# Fitting a minibinder to a SmpA / OmlA family protein

How does a small helical protein grip a surface where acids, arginines and greasy side chains sit close together? A charge that suits one neighbor may repel the next. That is the problem posed by this SmpA / OmlA family protein from Hymenobacteraceae.

Target: MYAKVGCCNFEVREPQMKTYYFYTLLLMLLLGCADPARIEGFDSDKWQQDKRGCQGQRSTMVKEFDGIRRELYGRPEEEVKDILGKPDAEQLMRRGQRVFIYYFEPGSHCNERNKLSEANRAEVRFNALSKVSEITYLRPLPVSN

Starting binder: PEYEKYLAGEAFQAMPEKVRQRLRFFKEQLDYYRENGDRERFEETFRQFRNRYEEYKEEYLDQ

This is the structural model for those sequences.
Amino acid sequence: MYAKVGCCNFEVREPQMKTYYFYTLLLMLLLGCADPARIEGFDSDKWQQDKRGCQGQRSTMVKEFDGIRRELYGRPEEEVKDILGKPDAEQLMRRGQRVFIYYFEPGSHCNERNKLSEANRAEVRFNALSKVSEITYLRPLPVSN
Amino acid sequence: PEYEKYLAGEAFQAMPEKVRQRLRFFKEQLDYYRENGDRERFEETFRQFRNRYEEYKEEYLDQ
Repeated sequence: MYAKVGCCNFEVREPQMKTYYFYTLLLMLLLGCADPARIEGFDSDKWQQDKRGCQGQRSTMVKEFDGIRRELYGRPEEEVKDILGKPDAEQLMRRGQRVFIYYFEPGSHCNERNKLSEANRAEVRFNALSKVSEITYLRPLPVSN
Repeated sequence: PEYEKYLAGEAFQAMPEKVRQRLRFFKEQLDYYRENGDRERFEETFRQFRNRYEEYKEEYLDQ
């Protein structure tokens, strides 16, 4: 009996199963290796711990933020979230431009979830390609003494 | 300074107070960068000031 049933078993068992499993594992490893964006000289973890600026920590980081402002230009939304965290609020402007809001200091927004306050904040504006194009402040940054 | 002319015109006077105050805050920031010789942040902020001014003019003054 030369049924060569091993040909069918041989094909299923050896080359395709091994190769497929290897590529699947390699793909999963590549997907798991991405590091979040960071900027040298900016403590992203310390910034993000002070949600909505309500604990006063971000108010000690205003100069640090202004020092990295140029490093934020051209970044996609996901990198901005990696660095600055979830925006405290979002606005959709005319022409579809999105603005992320990050408060530097406490204000009435800490007690009223759905309302912007007049506390100082950074506004990170994205262009039509969803890249950072402008960063403005609601109020002048404090002059260092 | 060139940017002060924006705050002296009829268009500025016709804008809502909240918007006028925002533009005055821009002027304060521009004054600071100018006085400290921070040319890069000054030019960046002035570009943004002009963009906001035109956006507000379109929103509140143009039909």

All structures and binding outcomes here are computational estimates, and none has been measured. Each candidate is built from, and compared with, the best design so far, the incumbent. The binder has 63 residues and meets the target with its third and fourth helices; every residue numbered above 63 is the target's.

## 1. What do Q29L, R52Q and E55D do?

On the third helix, Q29 hydrogen-bonds to the target's L141 backbone. On the fourth, R52 and E55 form salt bridges with E134 and R125.

Prediction: The trio greatly diminishes binding. No reliable pose emerges, so the cause is unclear.

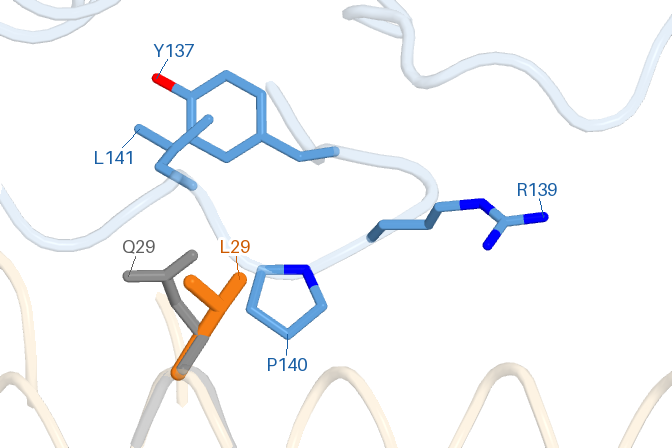
Q29L overlaid on the earlier pose near Y137, R139, P140 and L141, with the old side chain gray, the new orange and target residues blue. Dashes in these pictures mark polar contacts in a single prediction; the description keeps to bonds found in a majority of the models.

## 2. What about Q29A alone?

Alanine removes the amide that bonds to the L141 backbone.

Prediction: Binding is diminished. A29 rests on P140, but the binder shifts and R22 loses its links to E123 and T136. The amide may help hold this pose.

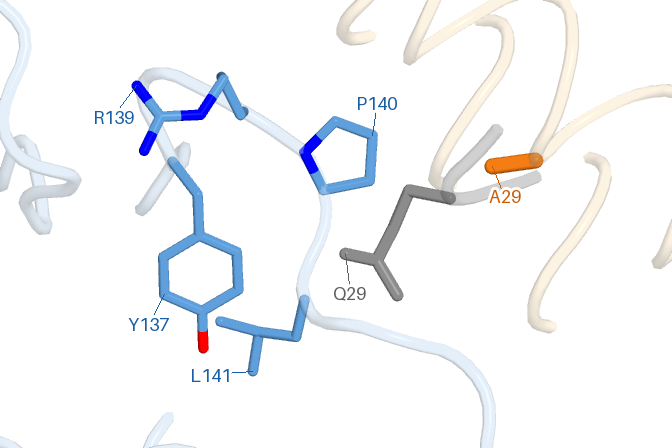
Q29A beside target Y137, R139, P140 and L141.

## 3. How do Y33N, E55Q and E59Y fare?

Y33 hydrogen-bonds to the target's D66, E55 pairs with R125, and E59 lies against R94.

Prediction: These mutations sharply diminish binding and leave the pose uncertain. Removing two acids near target arginines may contribute.

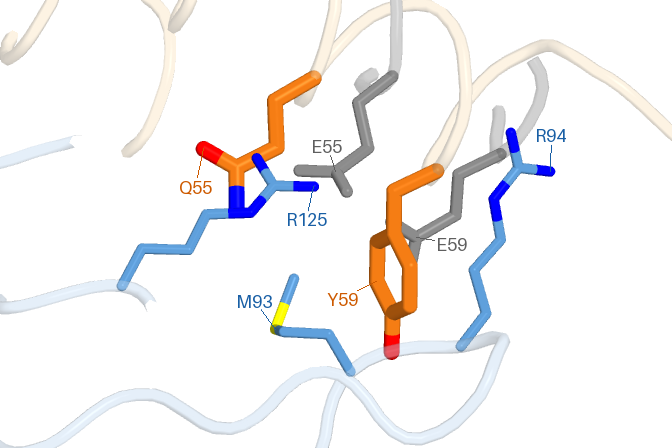
E55Q and E59Y near target M93, R94 and R125.

## 4. What follows from F26Y, Y32F and E55D?

F26 touches the target's T136 and Y32 touches V143, while E55 pairs with R125.

Prediction: A large boost to binding makes this the incumbent. In a shifted pose, F32 covers both P140 and V143, while Y26 and D55 only graze the target. Better nonpolar packing is plausible, but no single mutation can be credited.

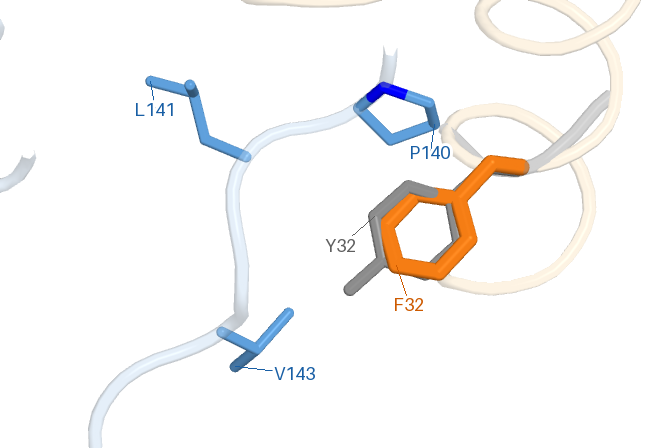
Y32F near target P140, L141 and V143, with the old binder overlaid on the new pose.

## 5. What happens with F25Q, F32L and E40Q?

F25 lies across E118, L138 and R139, F32 covers P140 and V143, and E40 pairs with R70.

Prediction: Binding is greatly diminished. Q25 keeps only L138, L32 keeps only P140, and Q40 trades the salt bridge for a hydrogen bond and packing. Smaller side chains probably cover this surface less well.

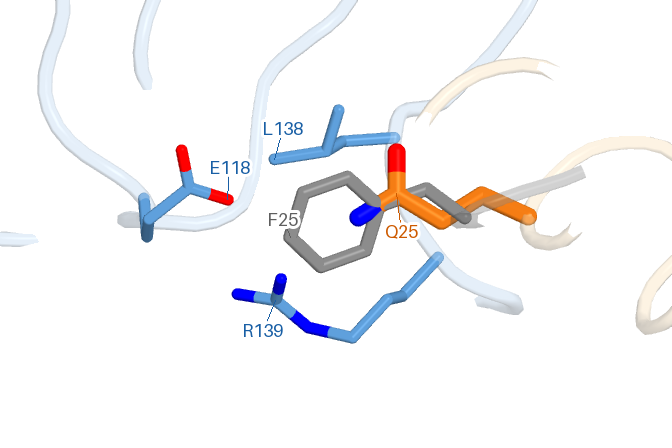
F25Q beside target E118, L138 and R139.

## 6. And E28M, F32W and E58P?

E28 pairs with R139 and touches P140, F32 sits on P140 and V143, and E58 pairs with R95.

Prediction: Together they diminish binding substantially. The pose moves, M28 and P58 find no lasting partner, and W32 reaches only P140. Two salt bridges disappear, and proline may also disturb the helix.

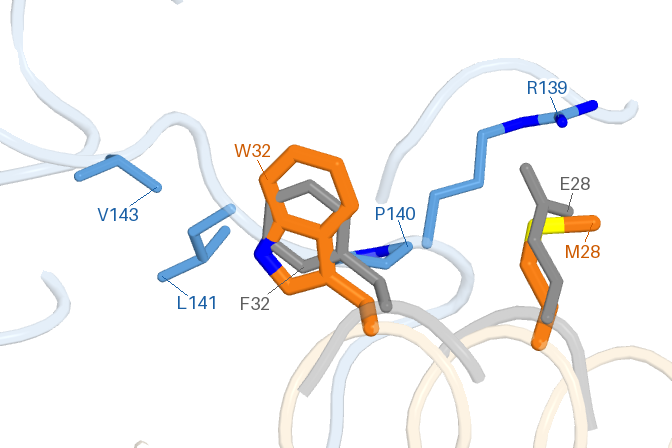
F32W and E28M near target R139, P140, L141 and V143.

## 7. What does R52Q do by itself?

R52 bridges to the target's E134 while lying against the similarly charged R125.

Prediction: This one mutation markedly diminishes binding, with no dependable pose. In this incumbent, pairing with E134 apparently outweighs any repulsion from R125.

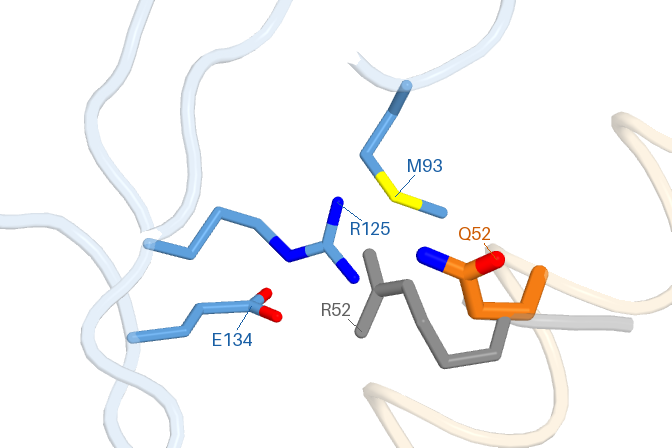
R52Q near target M93, R125 and E134.

## 8. How do R41N, R47Q and Q48D compare?

R41 pairs with D66, and R47 has no regular partner. Q48 lies on E134 and T136 and bonds to the I135 backbone.

Prediction: Binding is heavily diminished and the pose is unresolved. Possible causes include the lost D66 pairing and a new acid near E134.

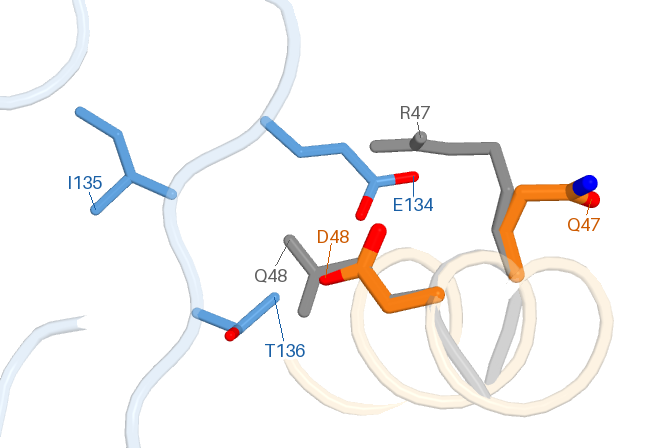
Q48D and R47Q overlaid on the earlier pose near target E134, I135 and T136.

## 9. What comes of E28I, E40P and E44M?

These three glutamates pair with the target's R139, R70 and R69, respectively. E44 also hydrogen-bonds to Y73.

Prediction: The set strongly diminishes binding, and no convincing complex forms. Nonpolar replacements presumably leave those arginines without charge partners.

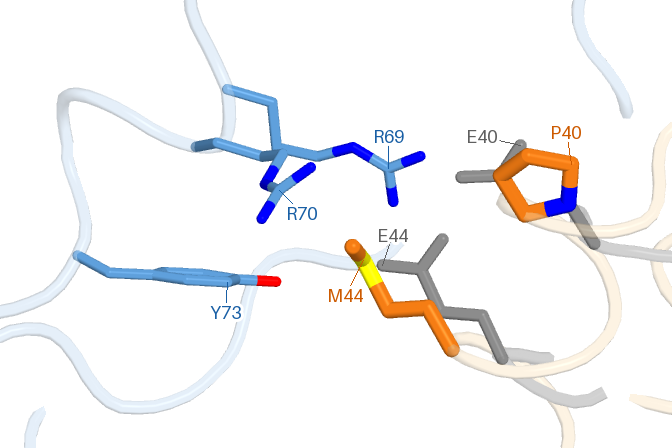
E44M and E40P near target R69, R70 and Y73.

## 10. What about R41V, N51L and R52Q?

R41 pairs with D66, while N51 and R52 both engage E134.

Prediction: Binding is diminished by a wide margin, without a trustworthy pose. R52Q alone is damaging in this incumbent, so little can be inferred about the other two.

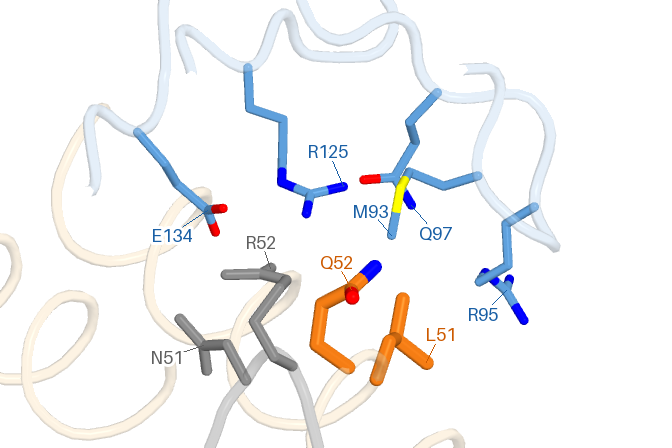
R52Q and N51L near target M93, R95, Q97, R125 and E134.

## 11. How do R22H, Q29W and Y33F fare?

R22 pairs with E123 and bonds to the Y137 backbone. Q29 bonds to the backbone of Y137 and L138, and Y33 rests on P140.

Prediction: They diminish binding severely, leaving no clear placement. Histidine may be too short for E123, or tryptophan too bulky for this loop.

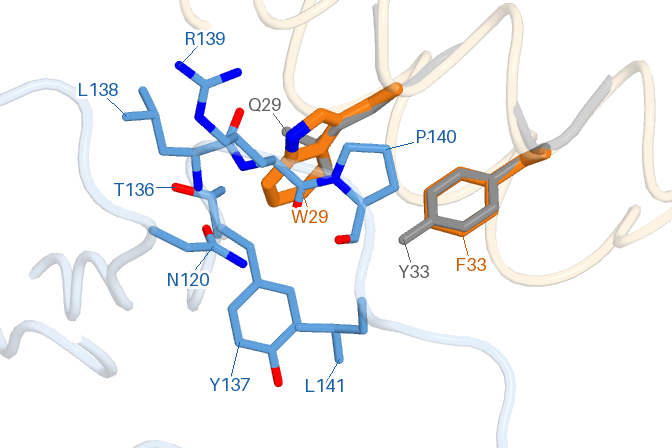
Q29W and Y33F overlaid on the earlier pose near target N120 and T136 through L141.

## 12. What does E44G do?

E44, on the fourth helix, holds the target's R69 and Y73.

Prediction: Binding is greatly diminished. G44 merely brushes E134, and E28 and F32 lose contacts too. The missing acid probably matters, and glycine may loosen the helix.

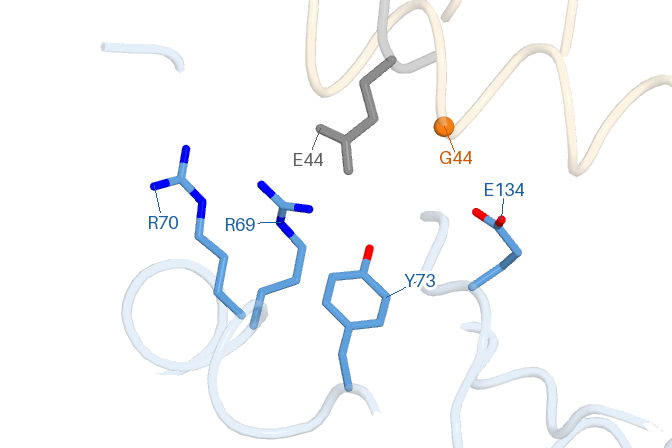
E44G near target R69, R70, Y73 and E134.

## 13. And R41I?

R41 pairs with the target's D66 but sits close to the positive R69.

Prediction: The swap sharply diminishes binding. I41 touches R69 but cannot pair with D66, suggesting that the salt bridge is worth more than relief from repulsion.

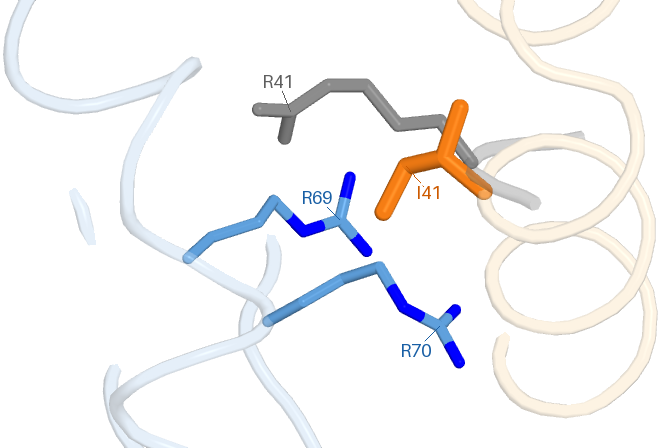
R41I near target R69 and R70, with the old binder overlaid on the new pose.

## 14. What happens with F25R?

F25, on the third helix, lies against E118, L138 and R139.

Prediction: Arginine boosts binding, and the candidate becomes the incumbent. R25 still touches L138 and adds a salt bridge to E118, despite nearby R139. Its long stem and charged tip seem to suit this mixed patch. Elsewhere, N51 gains hydrogen bonds to R94.

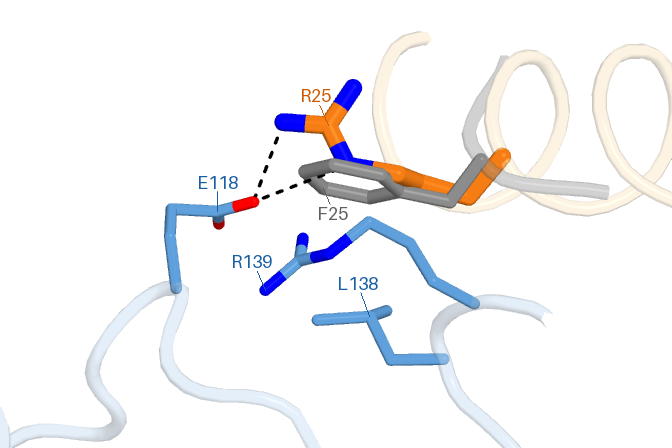
F25R beside target E118, L138 and R139.

## 15. What follows from E44D, N51R and R52Q?

E44 holds R69 and Y73, N51 bonds to R94 and E134, and R52 now pairs with E123 and touches M93.

Prediction: Binding is substantially diminished. R51 pairs with E134 and Q52 bonds to the Y137 backbone, but the pose shifts and R25 loses E118. D44 keeps R69 without Y73, so its shorter reach may contribute.

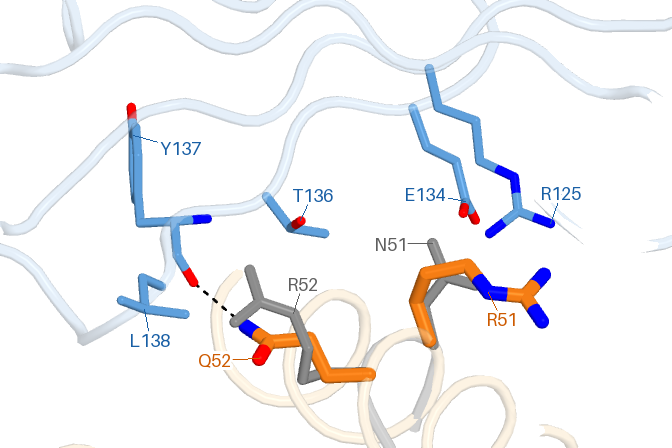
R52Q and N51R near target R125, E134, T136, Y137 and L138, with the old binder overlaid on the new pose.

## 16. How do Q29A, R41I and E44L compare?

Q29 contacts the stretch from Y137 to P140, while R41 and E44 pair with D66 and R69.

Prediction: This combination greatly diminishes binding and yields no credible pose. Losing both salt bridges is a likely cause, consistent with candidates 12 and 13.

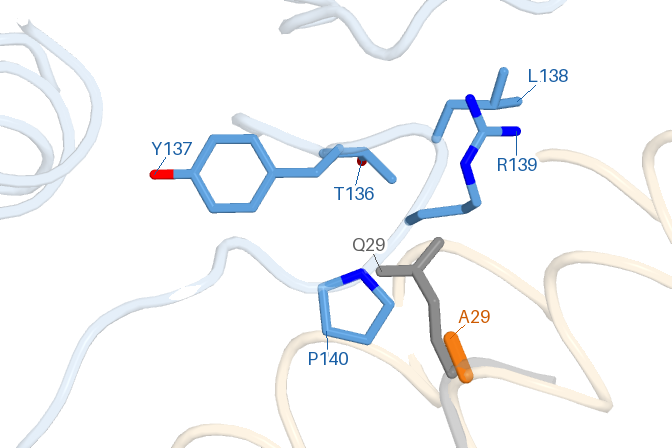
Q29A overlaid on the earlier pose near target T136 through P140.

## 17. What do R25L, Q48M and N51T do?

R25 pairs with E118, Q48 bonds to T136 and the I135 backbone, and N51 bonds to R94 and E134.

Prediction: Binding is markedly diminished. L25 keeps only L138, M48 packs without hydrogen bonds, and T51 hardly reaches E134. Packing apparently cannot replace the polar links.

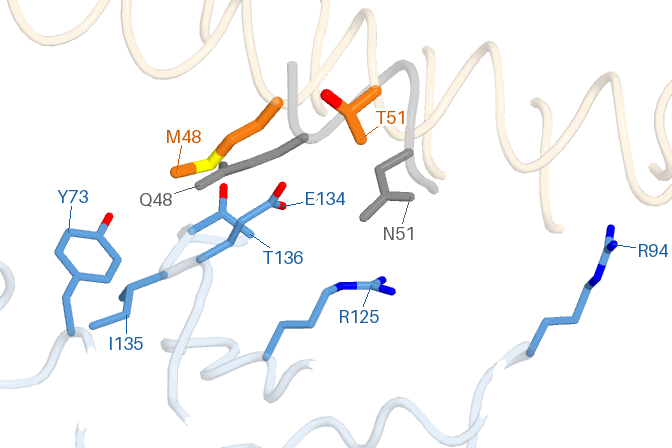
Q48M and N51T near target Y73, R94, R125, E134, I135 and T136.

## 18. What comes of Q29A, N51R and R52Q?

Q29 bonds to the backbone of Y137 and L138, N51 to R94 and E134, and R52 pairs with E123.

Prediction: The trio boosts binding and becomes the incumbent. In a shifted pose, A29 nestles against P140 and L141, R51 pairs with E134, and Q52 has no lasting contact. K18 takes over E118 as R25 bonds to the L138 backbone.

Q29A and R52Q each hurt alone in earlier designs, so context seems decisive. R51 may supply the charge lost at 52, though candidate 15 shows that this pair of mutations is no guarantee.

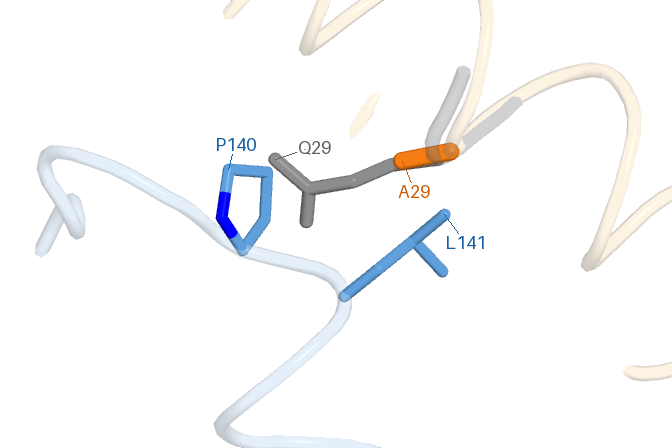
Q29A near target P140 and L141, with the old binder overlaid on the new pose.

## What this target wants

Candidate 18 is the best overall. It carries F25R, F26Y, Q29A, Y32F, N51R, R52Q and E55D, and is predicted to bind far better than the starting design.

Final binder: PEYEKYLAGEAFQAMPEKVRQRLRRYKEALDFYRENGDRERFEETFRQFRRQYEDYKEEYLDQ

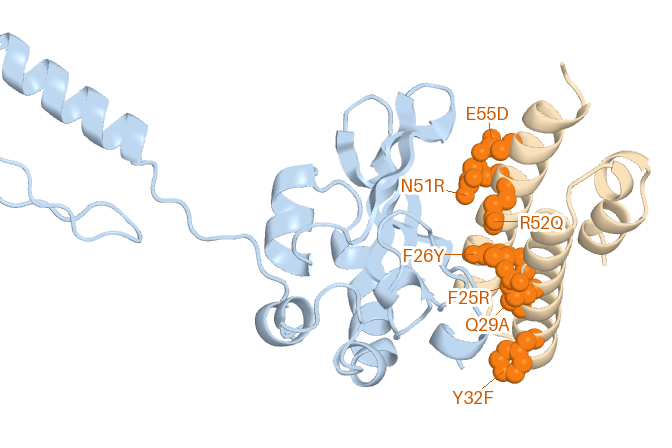
The final complex, with the target pale blue, the binder pale orange and side chains that differ from the start as orange spheres.

On the binder's third helix, the predictions favor positive residues at 18, 22 and 25, facing the target's E118, E123 and L138 backbone. Y26, A29, F32 and Y33 pack along the stretch from P140 to N145, with alanine favored only alongside the changes at 51 and 52.

On the fourth helix, they favor complementary charges: E40 and E44 for the target's R69 and R70, R41 for D66, an arginine at 51 or 52 for E134, and E58 near R94. Q48 adds a hydrogen bond to the I135 backbone. Support is most direct for R25, R41 and E44, where single mutations isolate the effect.

The predictions argue against stripping the charge from 41 or 44, or removing arginine from 52 without supplying one nearby. Prolines and nonpolar replacements for the polar anchors also fare poorly, though mostly in combinations. A nearby like charge appears tolerable when the side chain has a good partner of its own.